The starting design was a 117-residue nanobody directed against a YdhG-like domain-containing protein from unclassified Candidatus Saccharibacteria.

Target sequence: MSAIDDYFQTITPDQAAELERIRALVKAAAPDVEELIEYGIPAFKYKGKYMIGFAIYKKHISLFPSSEPIEVFEDDLTNFTVSKGTIQFSLQNKIPTSLLKKIISHRIKSIDAITKGAK

Starting nanobody: QVQLVESGGGLVQPGGSLRLSCAASRSFSSFLFMGWYRQAPGKERESVASHIFGGDTYYADSVKGRFTISRDNAKNTVYLQMNSLKPEDTAVYYCTTLDDETGERSWGQGTQVTVSS

Here is the predicted structure of the unmutated complex.
């Protein structure tokens, strides 16, 4: 049982199902991700680096993909409230699977580029 | 290279208050997360409070209602206001950040907080 499984026990079943949808997409794209709680939120590390995280709040759900994917996919995010490194969404206004895959893939490529450049 | 400088630790009686400060060598726009961890002797380092730069905050259950995280963007400084301190809060308190672009974590050198009668 991962630390993220423990987090899922603290939220509603519908909220957990949505976060599980996102977790499944992350793991499909990067099967070797480390699951953890970091800065108090569920997060994934890829090759030792923070990749993406998410959390449930009182009035919204947040995805934390860092700032660059939000800038890159700005035109696809017009139906969402965004800020530095954060996409706010809800069970009533979910991030589409195709967009989640683009964001996740972008994070993987960015981390791969940094890792390949390391000595 | 991010430099994090903590200050404000010290010796205080139970029930007292301290305010920790952490000044960062870069603008807060460089960070996705910023916060405080602590490590007591013989224990693992644990998350205390975090500021998520979308506006949300996290607090460990053991400090909720007693500790408050805040920030001053103009000074690139995050604060931890610690009220109603207990002996169990005795630890080295570390400031920590997560770089928004690289996903790398940075740590300060730590500041000792001792709560003793």
């Amino acid at each position: 049982m991962s630390a993220i499984d423990d987090y899922f026990q603290t939220i509603t079943p519908d909220q957990a199902a949505e976060l599980e949808r996102i977790r499944a997409l992350v793991k499909a794209a990067a099967p070797d991700v480390e699951e953890l709680i970091e800065y108090g939120i569920p997060a994934f590390k890829y090759k030792g680096k923070y990749m993406i995280g998410f959390a449930i709040y009182k009035k919204h759900i947040s995805l934390f993909p860092s700032s660059e994917p939000i800038e890159v996919f700005e035109d696809d995010l017009t139906n969402f409230t965004v800020s530095k490194g954060t996409i706010q969404f809800s069970l009533q206004n979910k991030i589409p699977t195709s967009l989640l895959k683009k964001i996740i893939s972008h994070r993987i490529k960015s981390i791969d580029a940094i890792t390949k450049g390391a000595k | 290279q991010v430099q994090l400088v903590e200050s404000g630790g010290g010796l205080v009686q139970p029930g007292g208050s301290l305010r920790l400060s952490c000044a960062a060598s870069r603008s807060f726009s460089s960070f996705l997360f910023m916060g405080w961890y602590r490590q007591a002797p013989g224990k693992e380092r644990e998350s205390v409070a975090s500021h998520i730069f979308g506006g949300d905050t996290y607090y460990a259950d053991s400090v909720k209602g007693r500790f408050t995280i805040s920030r001053d963007n103009a000074k690139n400084t995050v604060y931890l206001q610690m009220n109603s301190l207990k002996p169990e809060d005795t630890a080295v308190y570390y400031c920590t950040t997560l770089d928004d672009e690289t996903g790398e974590r940075s740590w300060g050198q730590g500041t000792q907080v001792t709560v003793s009668s």

All structures and effects on binding described here are computational predictions, not measurements. Residues are numbered sequentially along each chain, without an antibody numbering scheme.

The nanobody gathered around target Y39, a loop residue contacted by binder F33, Y37, S50, Y58, T96, L98 and R105. Binder L32, F33 and L98 lay against target Y50, while F33 and I52 met target F64, both on strands. Around this aromatic patch, binder D100, E104 and R105 formed salt bridges with target K84, K49 and E38, respectively. Each trial was compared with the working design, the best obtained up to that point, and swaps were carried forward only where stated.

## Trial 1: T57L

Binder T57, in CDR2, had no consistent contact with the target and was replaced by leucine. Predicted binding was greatly improved, and the swap entered the working design. L57 only grazed target Y57, while binder T102, in CDR3, came to rest against target I114. These modest contacts did not explain so large an effect; an indirect influence on CDR2 conformation was one possibility.

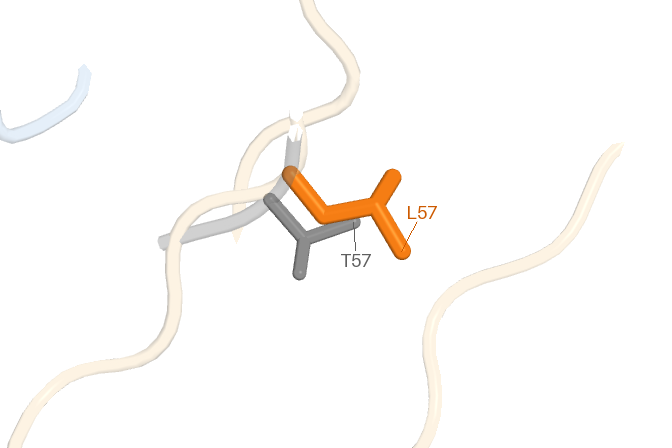
Close-up of T57L, with the old side chain gray and the new one orange; target residues, blue in these views, are too distant to appear here. The close-ups each come from a single predicted structure, whose polar contacts are dashed; the text follows the consensus of the predictions, so the two can differ.

## Trial 2: F31Y

This swap added a hydroxyl to binder F31, a CDR1 residue in marginal contact with target K84. It was predicted to impair binding. Y31 made no lasting contact with the target, so the hydroxyl found no partner there, but the cause of the decline was unclear.

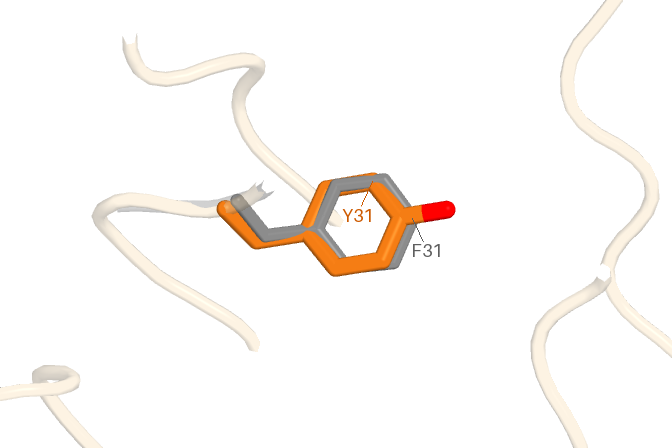
Close-up of F31Y, with no target residue near enough to be drawn.

## Trial 3: L98Y

Binder L98, in CDR3, lay against target Y39 and Y50 and hydrogen-bonded to Y39 through its backbone. Tyrosine here was predicted to be highly deleterious. Y98 still met both target rings and gained a hydrogen bond to target S66, but the backbone bond disappeared, as did the contacts of binder L32 with target Y50 and S66. The larger ring probably crowded its neighbors, and a new salt bridge from binder E101 to target K84 did not compensate.

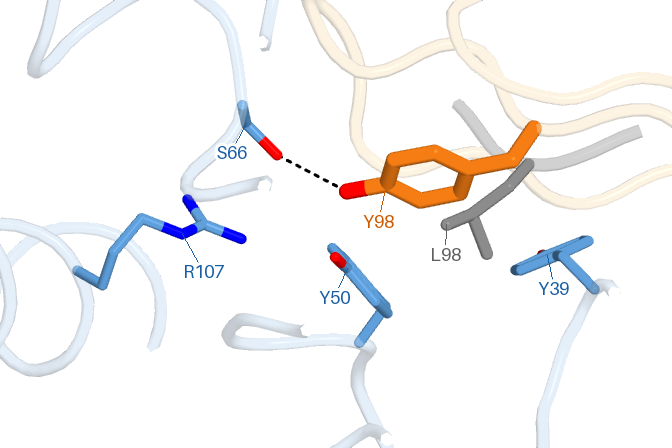
Close-up of L98Y with target Y39, Y50, S66 and R107.

## Trial 4: L32F

Binder L32, a CDR1 residue nestled among target Y50, S66 and G85, was changed to phenylalanine. The swap was predicted to destabilize the complex severely. The variant could not be placed reliably on the target, so its contacts were unknown. A rigid aromatic ring may have fitted poorly in a space that suited leucine.

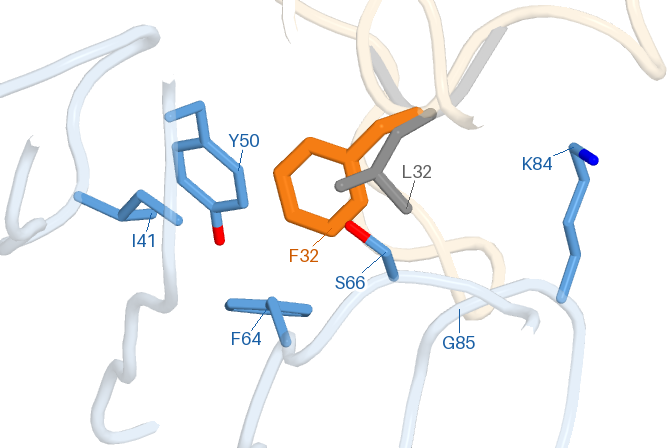
Close-up of L32F, with the variant overlaid on the earlier design's pose, showing target I41, Y50, F64, S66, K84 and G85.

## Trial 5: G54N

Asparagine replaced binder G54, whose backbone in CDR2 hydrogen-bonded to target S83 and K84. Predicted binding was reduced. N54 leaned against target T86 instead of making those bonds, and binder D56 lost a hydrogen bond to target S62. Having no side chain, glycine plausibly allowed a close backbone approach that a larger residue disturbed.

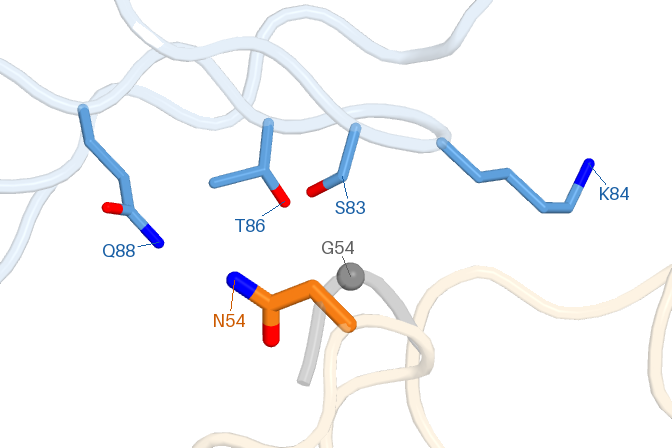
Close-up of G54N with target S83, K84, T86 and Q88.

## Trial 6: G103S

Binder G103, in CDR3, shared a backbone-to-backbone hydrogen bond with target Y50. Its replacement by serine was predicted to be neutral. S103 bonded to the backbone of target Y50 and to target R107 and touched target K49, while binder T102 lost contact with target I114. The gains and the loss may have offset one another.

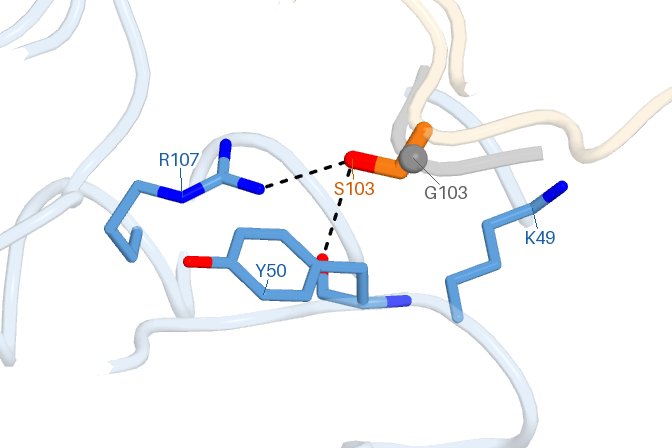
Close-up of G103S with target K49, Y50 and R107.

## Trial 7: S50E

Binder S50, in CDR2, touched target Y39 and hydrogen-bonded to its backbone. A swap to glutamate was predicted to be very harmful. E50 stayed beside Y39 without the hydrogen bond, and binder Y37 and T96 also lost interactions with that tyrosine. A longer, charged side chain is costly to bury and probably disrupted the close fit around the ring.

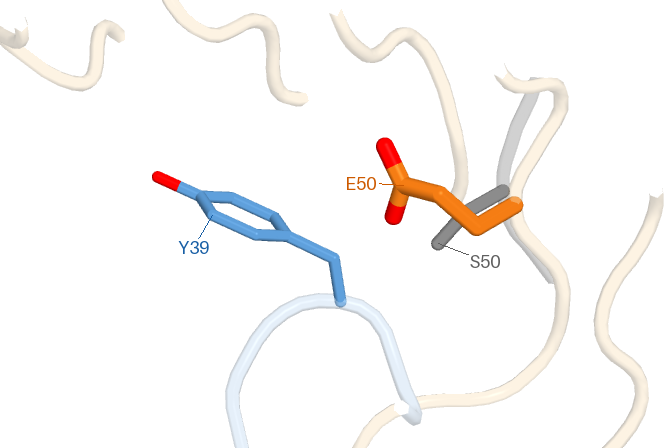
Close-up of S50E with target Y39.

## Trial 8: F53A and G103S

Binder F53, which rested against target K84 from CDR2, became alanine, and G103, bonded to the backbone of target Y50, again became serine. The pair was predicted to improve binding, and both swaps joined the working design. The backbones of binder A53 and G54 now hydrogen-bonded to target T86, and S103 again engaged target Y50 and R107. Because G103S alone had been neutral, removing the bulky ring probably mattered, perhaps by letting CDR2 settle differently, although F53A was never tested alone.

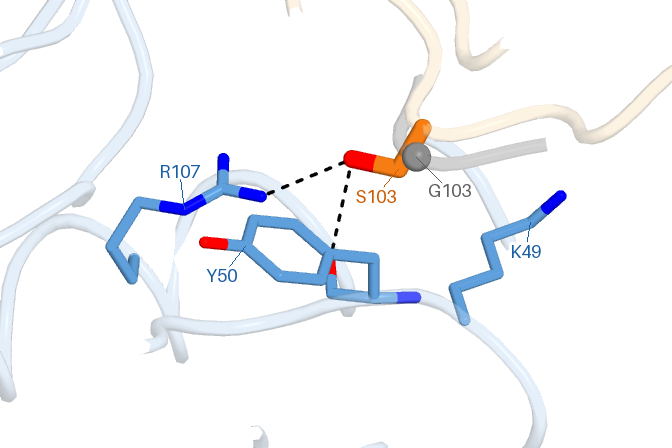
Close-up of G103S with target K49, Y50 and R107.

## Trial 9: A53G and S103Q

Glycine replaced binder A53, whose backbone bonded to target T86, and glutamine replaced S103, which bonded to target Y50 and R107. Predicted binding was essentially unchanged. Both new residues made only glancing contacts, but binder I52 reached target I41 and binder G54 bonded to the backbone of target K84. The lost hydrogen bonds were apparently dispensable or balanced by these gains.

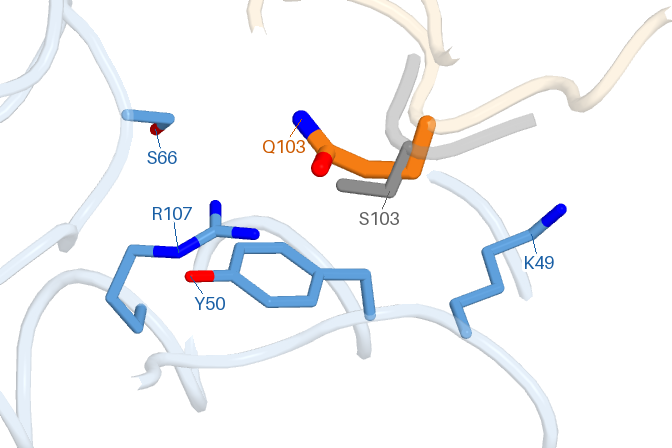
Close-up of S103Q with target K49, Y50, S66 and R107.

## Trial 10: T102V

Binder T102, in CDR3, only brushed target K49 and I114. Valine, similar in shape but lacking the hydroxyl, was predicted to be harmful. V102 remained just as peripheral, and binder D100 even gained hydrogen bonds to target S66, so the contacts offered no explanation. A polar side chain may simply have suited this exposed loop position better.

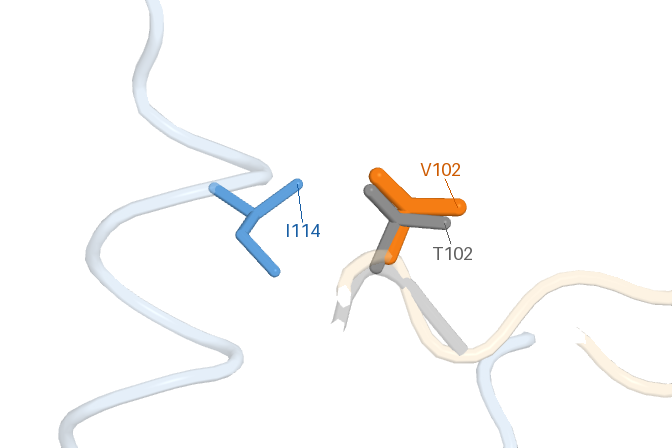
Close-up of T102V with target I114.

## Trial 11: F28M and S103W

Binder F28, which grazed target K84 from CDR1, became methionine, while S103, bonded to target Y50 and R107, became tryptophan. Together they were predicted to be harmless, though no improvement. M28 had no persistent target contact. W103 bonded to target Y50 through its backbone and spread across target R107, S110, I111 and I114. There was evidently room for a large ring, but the extra surface brought no net gain in this pairing.

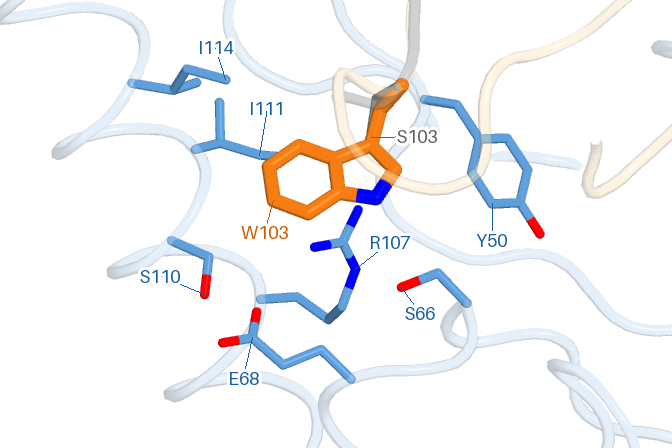
Close-up of S103W with target Y50, S66, E68, R107, S110, I111 and I114.

## Trial 12: F33W

Binder F33, in CDR1, sat at the heart of the interface against target Y39, I41, Y50 and F64. Enlarging it to tryptophan was predicted to destabilize the complex. W33 kept all these partners and also reached target E38, while the backbone bond of binder G54 moved from target T86 to K84. Phenylalanine probably filled this hydrophobic site well already, leaving little room for the indole.

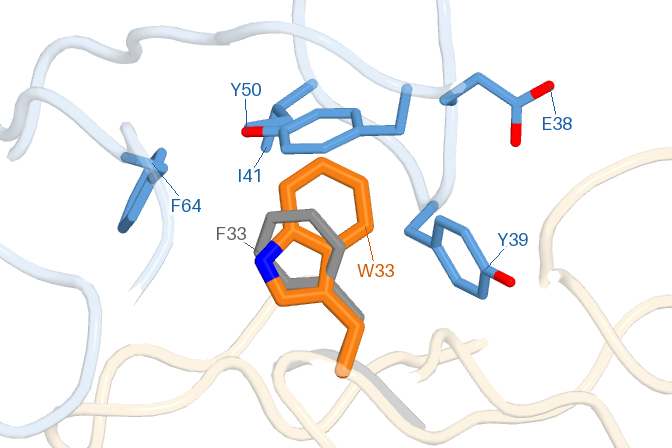
Close-up of F33W with target E38, Y39, I41, Y50 and F64.

## Trial 13: L32W

Binder L32, still set against target Y50, S66 and G85, was this time changed to tryptophan. Predicted binding was sharply reduced. W32 touched the same residues, and binder G54 lost its bond to target T86, too small a change to account for the result. Taken with L32F, the outcome suggested that this site accommodated aromatic bulk poorly.

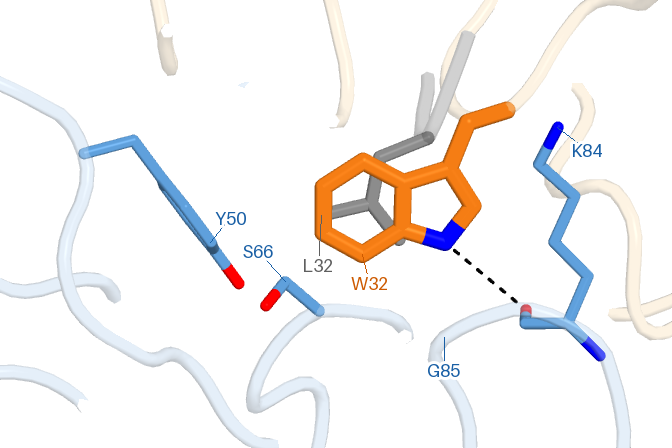
Close-up of L32W with target Y50, S66, K84 and G85.

## Trial 14: F28L

Leucine was tried at binder F28, whose ring made only slight contact with target K84. The swap was predicted to be neutral. L28, like M28 before it, did not engage the target consistently, suggesting that this position contributed little to the interface.

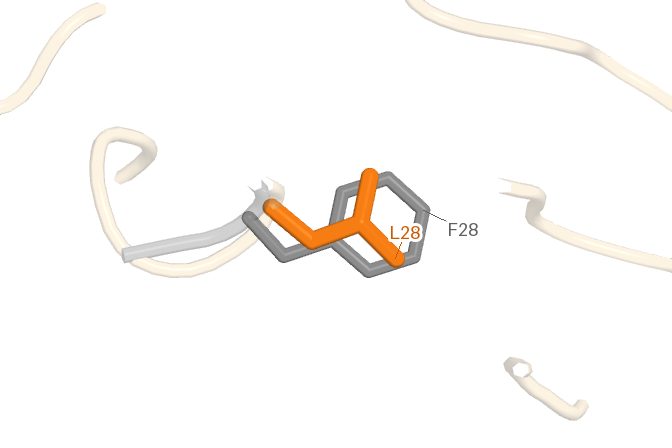
Close-up of F28L, with no target residue near enough to be drawn.

## Trial 15: M34Y and G54Y

Tyrosines replaced binder M34, a CDR1 residue at the fringe of target Y39, and G54, whose backbone bonded to target T86. The combination was predicted to be deleterious. Y34 remained marginal, and Y54 lay against target S83. The backbone bonds from binder positions 53 and 54 to target T86 were lost, and binder R105 approached the like-charged target K45. The result echoed G54N, but the effects of the two swaps could not be separated.

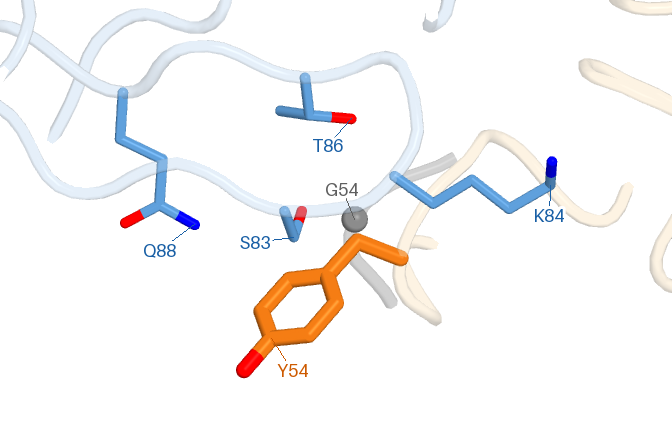
Close-up of G54Y with target S83, K84, T86 and Q88.

## Trial 16: D100L

Binder D100, in CDR3, formed a salt bridge with target K84 and hydrogen bonds with target S67. Leucine in its place was predicted to impair binding. The nanobody shifted, and L100 settled against target Y50, F64, S66 and G85, while binder L32 lost target S66 and G85 and binder S29 lost its bond to target K84. The carboxylate had probably helped to fix the pose, a role that hydrophobic contact could not fill.

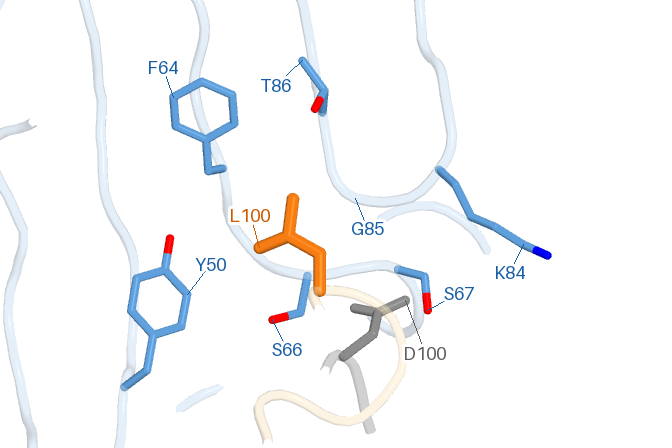
Close-up of D100L with target Y50, F64, S66, S67, K84, G85 and T86.

## Trial 17: S29E and G35F

In CDR1, glutamate replaced binder S29, whose backbone bonded to target K84, and phenylalanine replaced G35, which lay just within reach of target Y39. Predicted binding fell steeply, and no dependable model of the complex emerged. A ring at position 35 might have obstructed the space around target Y39, but either swap could have been responsible.

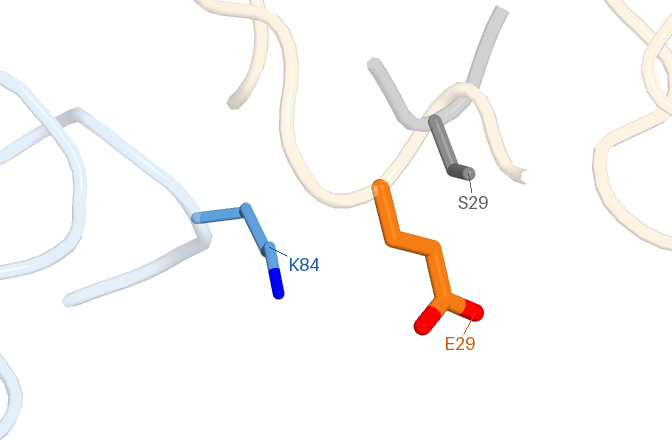
Close-up of S29E with target K84.

## Trial 18: T96Y

Binder T96, at the base of CDR3, touched and hydrogen-bonded to target Y39. With tyrosine here, predicted binding was about the same. Y96 kept the contact without the hydrogen bond, while binder S50 bonded to the backbone of target Y39 and CDR2 lost its backbone bonds to target T86. The threonine's hydrogen bond therefore appeared replaceable.

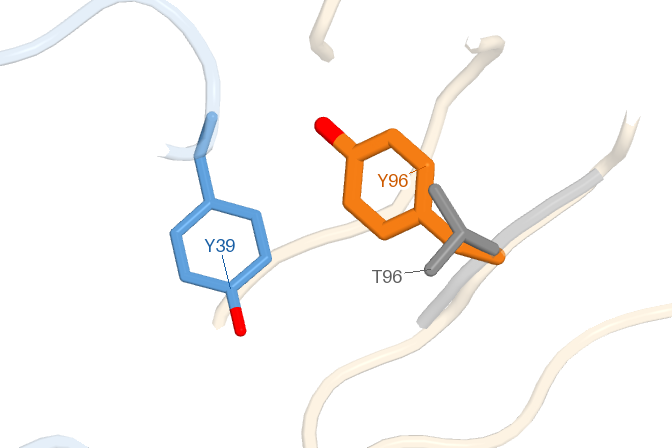
Close-up of T96Y with target Y39.

## Trial 19: Y58I

Binder Y58, in CDR2, lay over target Y39 and G40 and was exchanged for isoleucine. The swap was predicted to be beneficial and was retained. I58 rested on target G40 and I41, while binder S47, in the framework, and S50 gained hydrogen bonds to the backbones of target G40 and Y39, respectively. The smaller, branched side chain probably let the nanobody fit this loop more closely, outweighing the loss of CDR2 bonds to target T86 and H60.

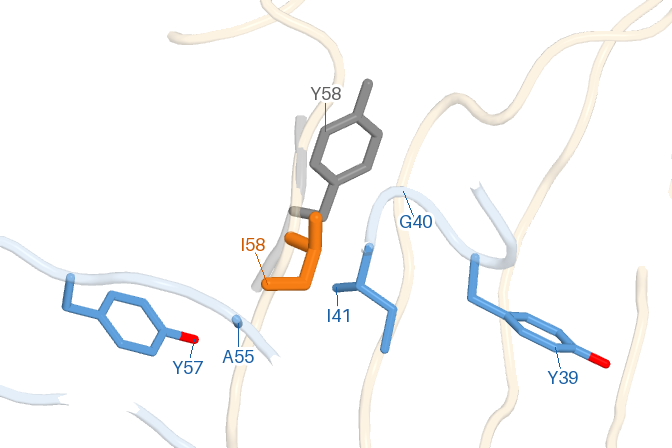
Close-up of Y58I with target Y39, G40, I41, A55 and Y57.

## The final design

The best design overall carried F53A, T57L, Y58I and G103S. Its predicted binding was far better than that of the starting nanobody, and its interface was modelled with confidence.

Final sequence: QVQLVESGGGLVQPGGSLRLSCAASRSFSSFLFMGWYRQAPGKERESVASHIAGGDLIYADSVKGRFTISRDNAKNTVYLQMNSLKPEDTAVYYCTTLDDETSERSWGQGTQVTVSS

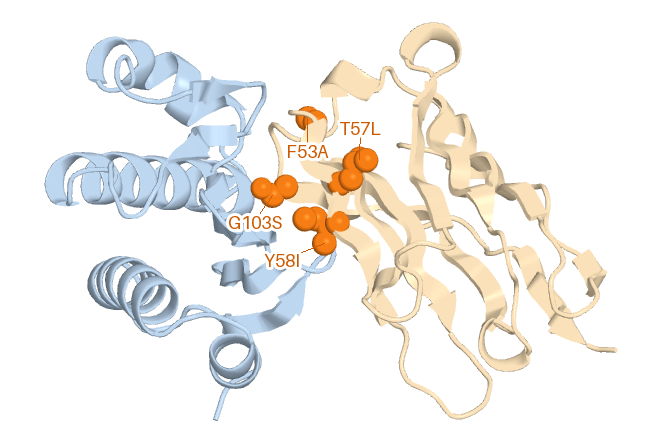
The whole final complex, with the target pale blue, the binder pale orange and the side chains that differ from the start as orange spheres.

## What this target wants from a binder

The predictions favored a closely fitted hydrophobic core on target Y39, I41, Y50 and F64, with leucine at binder positions 32 and 98 and phenylalanine at 33. Along the target Y39–G40 loop, they favored a small hydrogen-bonding serine at binder 50 and isoleucine over tyrosine at 58. Near target S83 and K84, the preferred CDR2 had a small residue at 53, though this was seen only in paired swaps, and glycine at 54. Leucine at binder 57 gave the largest predicted gain despite little direct contact. At the polar rim, aspartate at binder 100 suited target K84 and S67, and threonine was preferred to valine at 102. Binder positions 28, 96 and 103 tolerated variation.

The changes to avoid, according to the predictions, were larger aromatics in the core, glutamate at binder 50, side chains at 54 and loss of the acid at 100. Added contact alone did not reliably improve predicted binding, and fit appeared to matter more than size.